Swapping interface residues on a nanobody against a mycobacterial helix-turn-helix protein

The target is a helix-turn-helix domain-containing protein from Mycobacteriaceae, possibly just one domain of it: MTERHGCNSPDDSDLLTVQEAATTLRVTDRTVQRYIQQGHLKGVRLPGGRLLRVRRADVEALAKAVAL

The binder is a nanobody (VHH), which starts as: QVQLVESGGGLVQAGDSLRLSCAASGLTDRLLAQGWFRQAPGREREFVASIRVFSDTTYGTDSVKGRFAISRDNAKNTMYLQMNSLKPEDTAVYYCAAVGVTSSRTYLRYWGQGTQVTVSS

Predicted structure:
Amino acid sequence: MTERHGCNSPDDSDLLTVQEAATTLRVTDRTVQRYIQQGHLKGVRLPGGRLLRVRRADVEALAKAVAL
Amino acid sequence: QVQLVESGGGLVQAGDSLRLSCAASGLTDRLLAQGWFRQAPGREREFVASIRVFSDTTYGTDSVKGRFAISRDNAKNTMYLQMNSLKPEDTAVYYCAAVGVTSSRTYLRYWGQGTQVTVSS
């Protein structure tokens, strides 16, 4: 986990793209989008509403849970 | 809540194949992953293989690599373990496991009661 310095936007370093989340979870981008659609993972939309992100902490918790 | 029921275990000869099934019922729309563990007498339970729901992504332990294949029928919420080239050391109780998520995004692990696989030499 990396702290971010020099920016007033807290937790920017804690947001992942769908692609980054998929890599962490070892699933496809489409599966991450499905997790978000079904409410299993909270999606975060950046200003403008087009860019979708997920919190690193949420992805890491899900990854740990599904690693069985 | 989710219930898991294993089936397909039995007594077979070394070299034989067997297919285990794990049917999930209940609130299955919240499942994220399923997997197989096994426990031989006098040994600790060990991970065998797992699969992500709605994904082709699977994982397996080295000792079964190339011999066991995990798969899932997403419409039936049923996971399978195809076991080929069985050896006496594969003798164990095989447990189905699953991970689900609540509406508050809490993760729960579920276990079946197990199915016995016995491989005679």
């Amino acid at each position: 986990m990396t702290e971010r310095h020099g920016c007033n936007s807290p937790d920017d370093s804690d947001l992942l793209t769908v692609q980054e989340a998929a890599t962490t979870l070892r699933v496809t981008d489409r599966t991450v989008q499905r997790y978000i659609q079904q409410g299993h993972l909270k999606g975060v939309r950046l200003p403008g509403g087009r860019l979708l992100r997920v919190r690193r902490a949420d992805v890491e918790a899900l990854a740990k849970a599904v690693a069985l | 809540q989710v219930q898991l029921v294993e089936s397909g275990g039995g007594l077979v000869q070394a070299g034989d194949s067997l297919r285990l099934s794990c049917a999930a019922s209940g609130l299955t729309d919240r499942l994220l992953a399923q997997g197989w563990f096994r426990q031989a007498p006098g040994r600790e339970r060990e991970f065998v293989a797992s699969i992500r729901v709605f994904s082709d992504t699977t994982y397996g332990t080295d000792s079964v690599k190339g011999r066991f294949a995990i798969s899932r029928d997403n419409a039936k919420n049923t996971m399978y373990l195809q076991m080929n080239s069985l050896k006496p050391e594969d003798t164990a109780v095989y447990y189905c496991a699953a991970v689900g998520v609540t509406s508050s995004r809490t993760y729960l692990r579920y276990w079946g009661q197990g199915t016995q696989v016995t491989v005679s030499s």

The site combines helical target residues, including Arg34, Tyr35, Leu62, Ala65 and Val66, with loop residues such as Arg26, Val27, the Gly39 to Lys42 stretch and the C-terminal Leu68. All three binder CDRs reach it. Numbering is sequential along each chain, with no antibody scheme applied.

All structures and binding effects here are computed rather than measured. Each variant is built on and compared with the best design so far, which I'll call the working design.

1. Swapping serine 55 to alanine in CDR2 has no predicted effect on binding. The serine only grazes the target's Val27 and Thr31, while the alanine packs against Val27. The binder's Arg105 also picks up the target's His40 and Leu41, but none of this adds up to an advantage, and the starting sequence remains the working design.

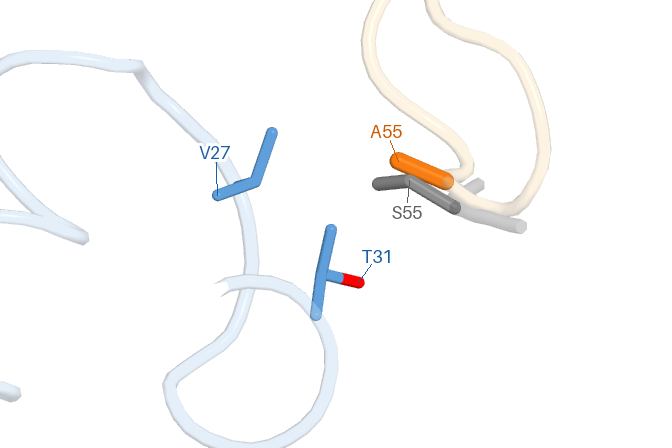
Serine 55 to alanine beside the target's Val27 and Thr31, with the old side chain gray, the new one orange and target residues blue. Here and below, any dashes link polar atoms that lie close in one sampled model; the description keeps to bonds found in a majority of the models.

2. Here threonine 57 to glutamate (CDR2) and arginine 109 to valine (CDR3) sharply lower predicted binding. Binder Thr57 had packed against the target's Arg26 and hydrogen-bonded to its backbone, and Arg109 had rested on the target's Leu68. Glutamate near an arginine sounds attractive, but the variant has no reliable pose in which to check that pairing. Either swap could be responsible, and neither is kept.

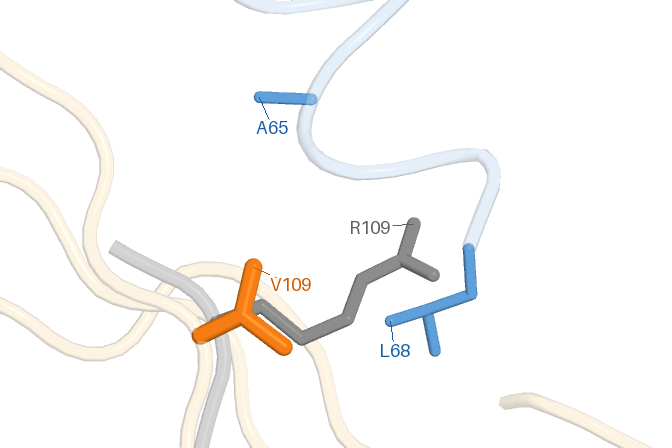
Arginine 109 to valine near the target's Ala65 and Leu68, with the variant laid onto the earlier pose.

3. For alanine 33 to isoleucine (CDR1) with arginine 109 to lysine, the prediction is much weaker binding. The original residues touch the target's Val66 and Leu68 respectively, and the variant cannot be placed with confidence. Lysine preserves the charge, whereas isoleucine adds considerable bulk, so crowding at 33 is my tentative guess. Both swaps are dropped.

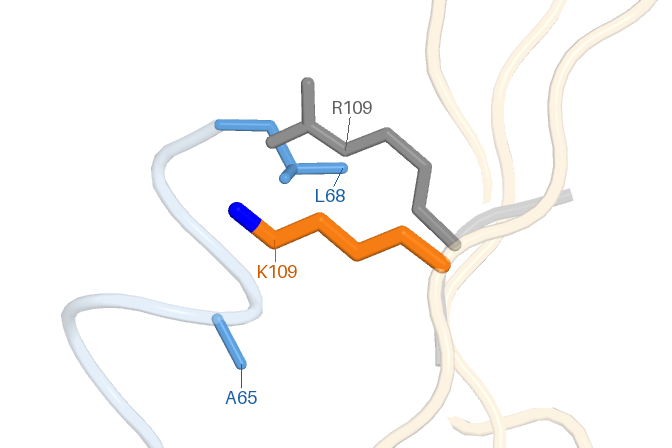
Arginine 109 to lysine, shown with the target's Ala65 and Leu68.

4. In silico, arginine 52 to glutamate (CDR2) plus arginine 105 to glycine (CDR3) should greatly reduce affinity. Binder Arg52 had packed on the target's Val27 and Val66 and bonded to the Val66 backbone. Arg105 had bonded to the target's Gly39 backbone and lain against Lys42. Neither replacement side chain can donate a hydrogen bond to a carbonyl, which may explain why no convincing pose emerges. The working design stands.

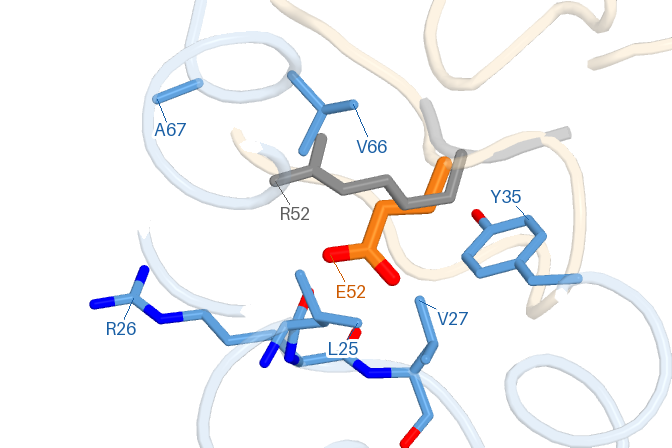
Arginine 52 to glutamate, overlaid on the earlier pose, among target residues including Leu25, Val27 and Val66.

5. If valine 101 to arginine were made in CDR3, binding would probably improve. Valine simply packs on the target's His40. Arginine keeps that contact, adds packing on Gly39, and hydrogen-bonds to His40 and the backbones of Gln38 and Gly39. Carbonyls exposed at the end of a helix are natural partners for a guanidinium group, which likely accounts for the gain.

The surroundings adjust too. Binder Phe47 reaches the target's Leu68, and Phe54 reaches Tyr35 and Gln38, while binder Arg30, Leu32 and Arg52 lose their packing on His40, Val66 and Val27 respectively. This becomes the working design.

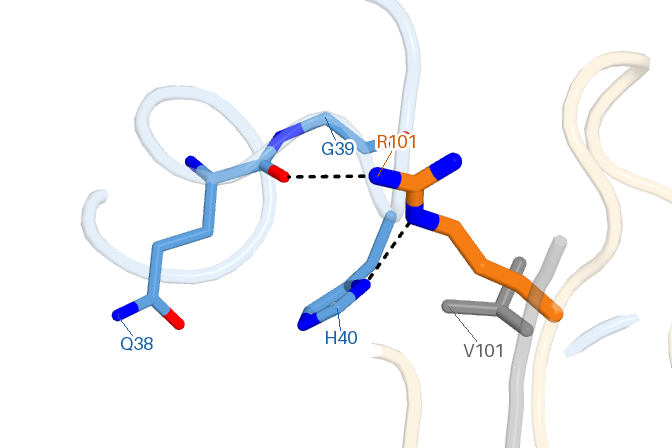
Valine 101 to arginine beside the target's Gln38, Gly39 and His40.

6. Introduced into this updated binder, arginine 52 to glutamate and arginine 105 to glycine again severely impair predicted binding. In the working design, Arg52 now bonds to the target's Leu25 backbone and packs on Val66, while Arg105 bonds to Gly39 and lies along His40, Leu41 and Lys42. The variant has no dependable pose, so Arg101 apparently cannot make up for losing both. They stay.

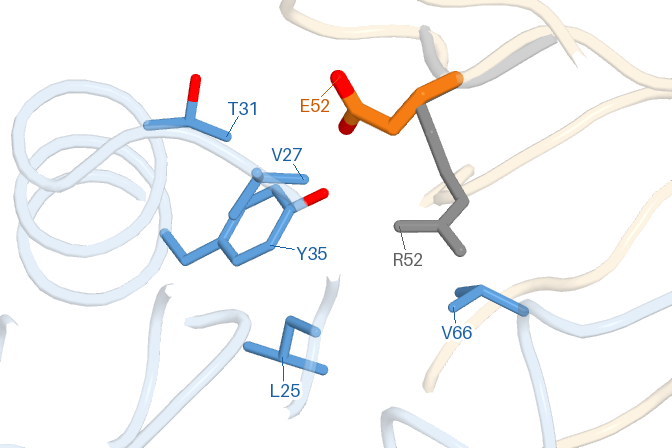
Arginine 52 to glutamate near the target's Leu25, Tyr35 and Val66, with the variant superimposed on the earlier pose.

7. Phenylalanine 54 to aspartate with serine 55 to tyrosine, both in CDR2, keeps predicted binding about steady. Phe54 had covered the target's Arg34, Tyr35, Gln38 and His40, but aspartate merely brushes Tyr35. The new tyrosine is about as peripheral as the serine, skimming Thr31 and Arg34. The contacts don't explain why losing so much packing costs so little, though the result suggests the ring at 54 is dispensable. The pair is not adopted.

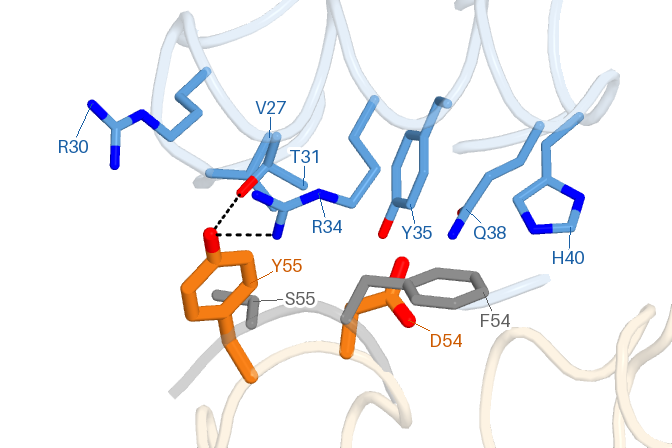
Phenylalanine 54 to aspartate and serine 55 to tyrosine, with target residues including Thr31, Arg34 and Tyr35.

8. With phenylalanine 54 to isoleucine and arginine 109 to lysine, the call is improved predicted binding. Isoleucine retains the packing on the target's Arg34 and Tyr35. Lysine still lies against Leu68 and adds a hydrogen bond to its backbone, plausibly a good match because the chain's terminal carboxylate sits there. Binder Ala33 gains contact with Leu68, while Phe47 loses it and Tyr59 leaves the target's Arg26.

Both swaps join the working design, with no way to divide the credit. Lysine's tolerance here also makes Ile33 the likelier problem in variant 3.

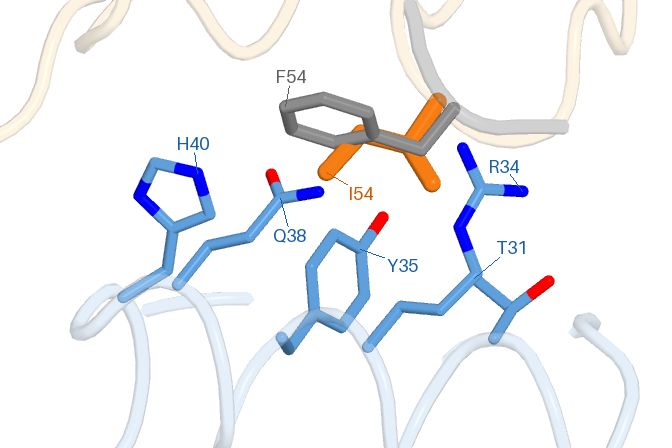
Phenylalanine 54 to isoleucine, with the target's Arg34, Tyr35 and their neighbors.

9. Arginine 52 to tyrosine together with arginine 101 to tyrosine should cut computed affinity drastically. The arginines had bonded to the target's backbone, at Leu25 for the first and at Gln38 and Gly39 for the second. A rigid, neutral ring probably cannot reproduce their reach or bonding geometry. No trustworthy pose is available to separate the effects, and the working design is unchanged.

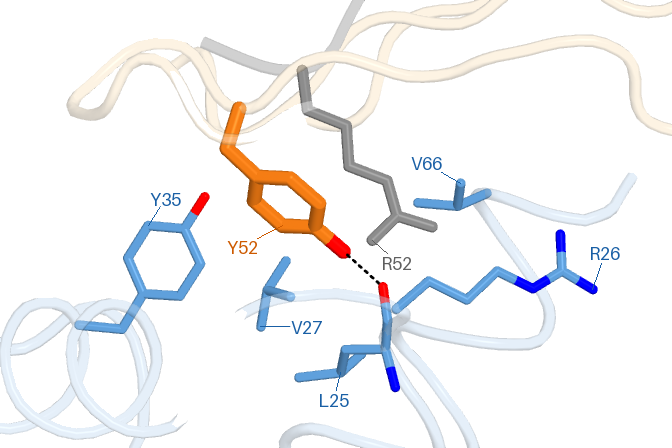
Arginine 52 to tyrosine amid target residues including Leu25, Val27 and Val66.

10. If aspartate 29 to serine (CDR1) and arginine 52 to serine were made, binding would probably be badly compromised. Binder Asp29 hardly touches the target's His40, so suspicion falls on position 52, where serine is likely too short to span Leu25 and Val66. That is an inference, since the swaps come together and the pose is uncertain. Neither carries forward.

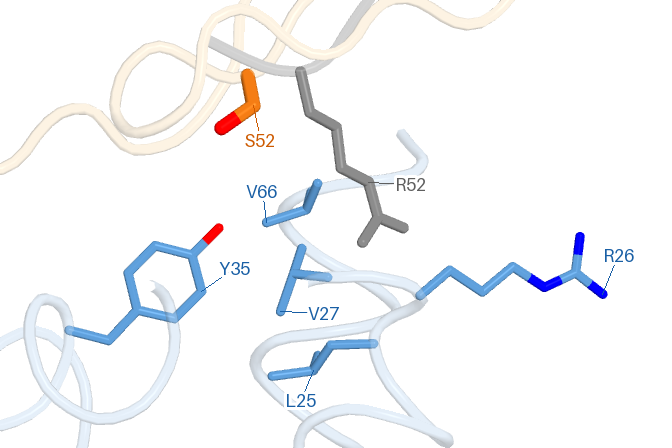
Arginine 52 to serine, shown with Leu25, Val66 and nearby target residues.

11. Putting arginine 30 to histidine (CDR1) and lysine 109 to tyrosine into the binder impairs predicted binding. Position 30 goes from a glancing touch on the target's His40 to no consistent contact. Tyr109 leaves Leu68, packs on the target's Leu25, Val27, Tyr35, Leu62 and Val66, and hydrogen-bonds with Leu25 and Tyr35. It looks well accommodated, but the whole nanobody has docked differently, so those contacts belong to a less favored arrangement. The variant is set aside.

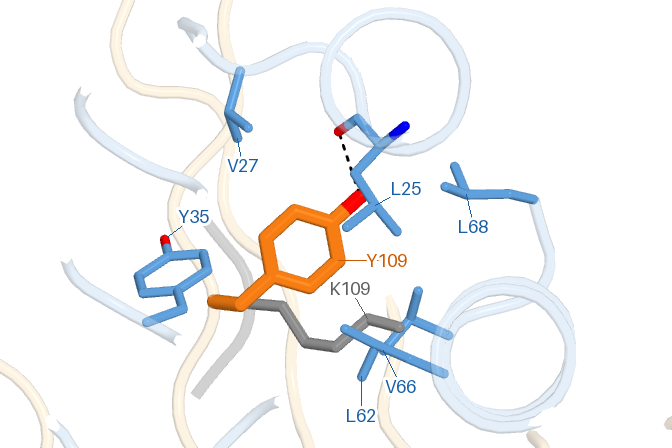
Lysine 109 to tyrosine, with the old binder laid onto the new pose and target residues including Leu25, Tyr35, Leu62 and Leu68.

12. Tyrosine 107 to arginine, alone in CDR3, lowers predicted binding steeply. The tyrosine had packed on the target's Ala61, Leu62 and Ala65 while bonding to the His40 backbone. Arginine can donate hydrogen bonds too, but a flexible, charged side chain is probably a poor cover for that nonpolar helix face. The model finds no secure pose, and Tyr107 stays.

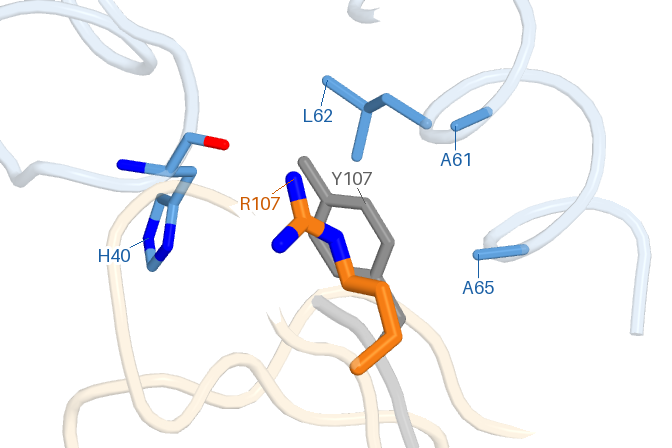
Tyrosine 107 to arginine, placed on the earlier pose beside the target's His40, Ala61, Leu62 and Ala65.

13. For glycine 35 to arginine (CDR1) with arginine 105 to asparagine, the forecast is far weaker binding. Gly35 had scarcely met the target's Leu68, whereas Arg35 bonds to the Ala65 and Ala67 backbones. Asn105 bonds to the target's Asp58 but gives up the whole Gly39 to Lys42 stretch.

Packing also shifts around the target's Val66 and Leu68: binder Ala33 and Phe37 let go, while Leu32, Phe47 and Tyr59 move in. The new bonds seemingly fail to repay the lost loop contacts, the disturbed packing or both. Neither swap is kept.

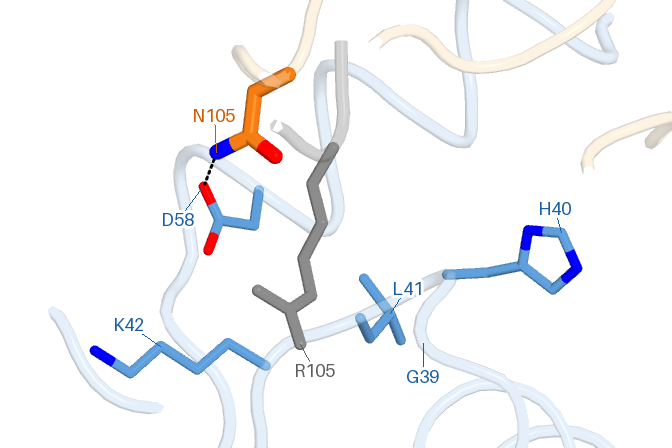
Arginine 105 to asparagine, with the target's Gly39 to Lys42 stretch and Asp58.

14. In the model, leucine 32 to alanine (CDR1) and isoleucine 54 to serine should lower affinity substantially. Leu32 had packed on the target's Tyr35 and His40, and alanine makes only faint contacts. Ser54 still meets Tyr35 and hydrogen-bonds with the target's Arg34 and Gln38. Nearby, binder Arg101 loses its His40 bond, Arg105 leaves Leu41, and Tyr107 trades the His40 backbone for its side chain. Since a small polar residue at 54 was tolerated in variant 7, losing the leucine looks the likelier cause. The working design keeps both originals.

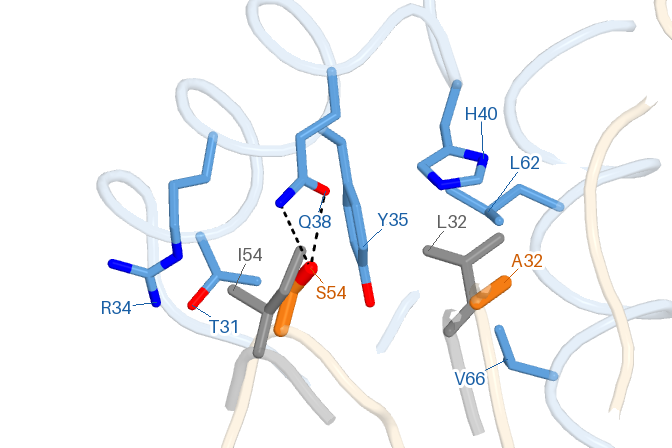
Leucine 32 to alanine and isoleucine 54 to serine, with target residues including Arg34, Tyr35, Gln38 and His40.

15. Were alanine 33 to valine and arginine 101 to serine made, binding would probably be about the same. Valine packs on the target's Val66 and Leu68 as alanine does. Serine keeps the packing and hydrogen bond with His40 but loses the Gln38 and Gly39 backbone bonds. The binder's Arg30 steps in to bond with Gly39, which may compensate. With no net gain, the pair is left out.

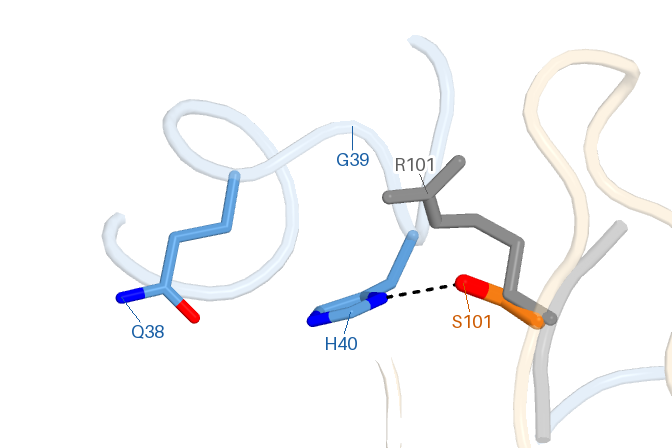
Arginine 101 to serine next to the target's Gln38, Gly39 and His40.

16. When introduced into CDR3, valine 99 to serine and glycine 100 to alanine improve predicted binding. Valine had packed on the target's Ala65 and Leu68. Serine gives up Leu68 but stays against Ala65 and hydrogen-bonds to its backbone. Position 100 makes no consistent target contact before or after, though alanine could stiffen the loop. Either effect might contribute, and both swaps are kept.

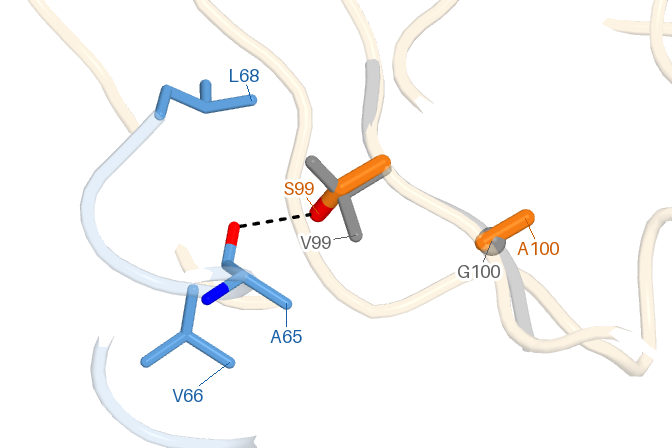
Valine 99 to serine and glycine 100 to alanine near the target's Ala65, Val66 and Leu68.

That makes variant 16 the overall best, with a confidently modelled interface and far better predicted binding than the start. It carries Ile54, Ser99, Ala100, Arg101 and Lys109: QVQLVESGGGLVQAGDSLRLSCAASGLTDRLLAQGWFRQAPGREREFVASIRVISDTTYGTDSVKGRFAISRDNAKNTMYLQMNSLKPEDTAVYYCAASARTSSRTYLKYWGQGTQVTVSS

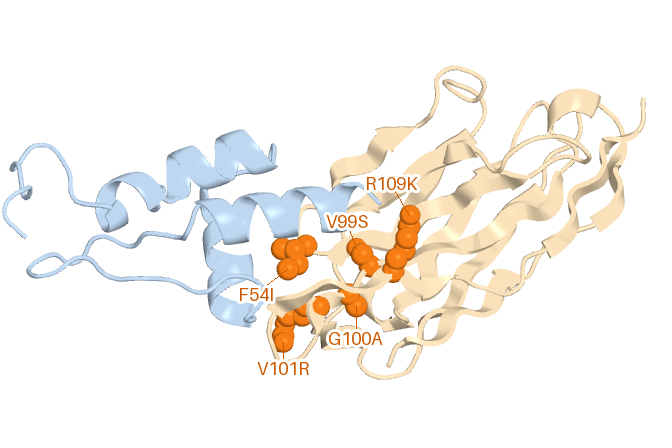
The final complex, with the target pale blue, the binder pale orange and side chains that differ from the start as orange spheres.

For this target, the predictions favor nonpolar packing combined with side chains that donate hydrogen bonds to its backbone. For packing, they favor binder Leu32 against the target's Tyr35, His40 and Leu62, Tyr107 across Ala61, Leu62 and Ala65, and alanine or perhaps valine at 33 against Val66 and Leu68. Isoleucine suits 54, beside the target's Arg34 and Tyr35, although that position and 55 look forgiving.

For backbone bonds, they favor binder Arg52 to the target's Leu25, Arg101 to Gln38 and Gly39, Arg105 to Gly39, Ser99 to Ala65 and Lys109 to Leu68. Only the gain at 101 is isolated by a single swap, and even there serine is tolerated alongside Val33.

The clearest thing to avoid is arginine in place of Tyr107. On the less direct evidence of paired swaps, the predictions also disfavor replacing Arg52 or Arg105, shrinking Leu32, and putting isoleucine at 33, arginine at 35 or tyrosine at 109.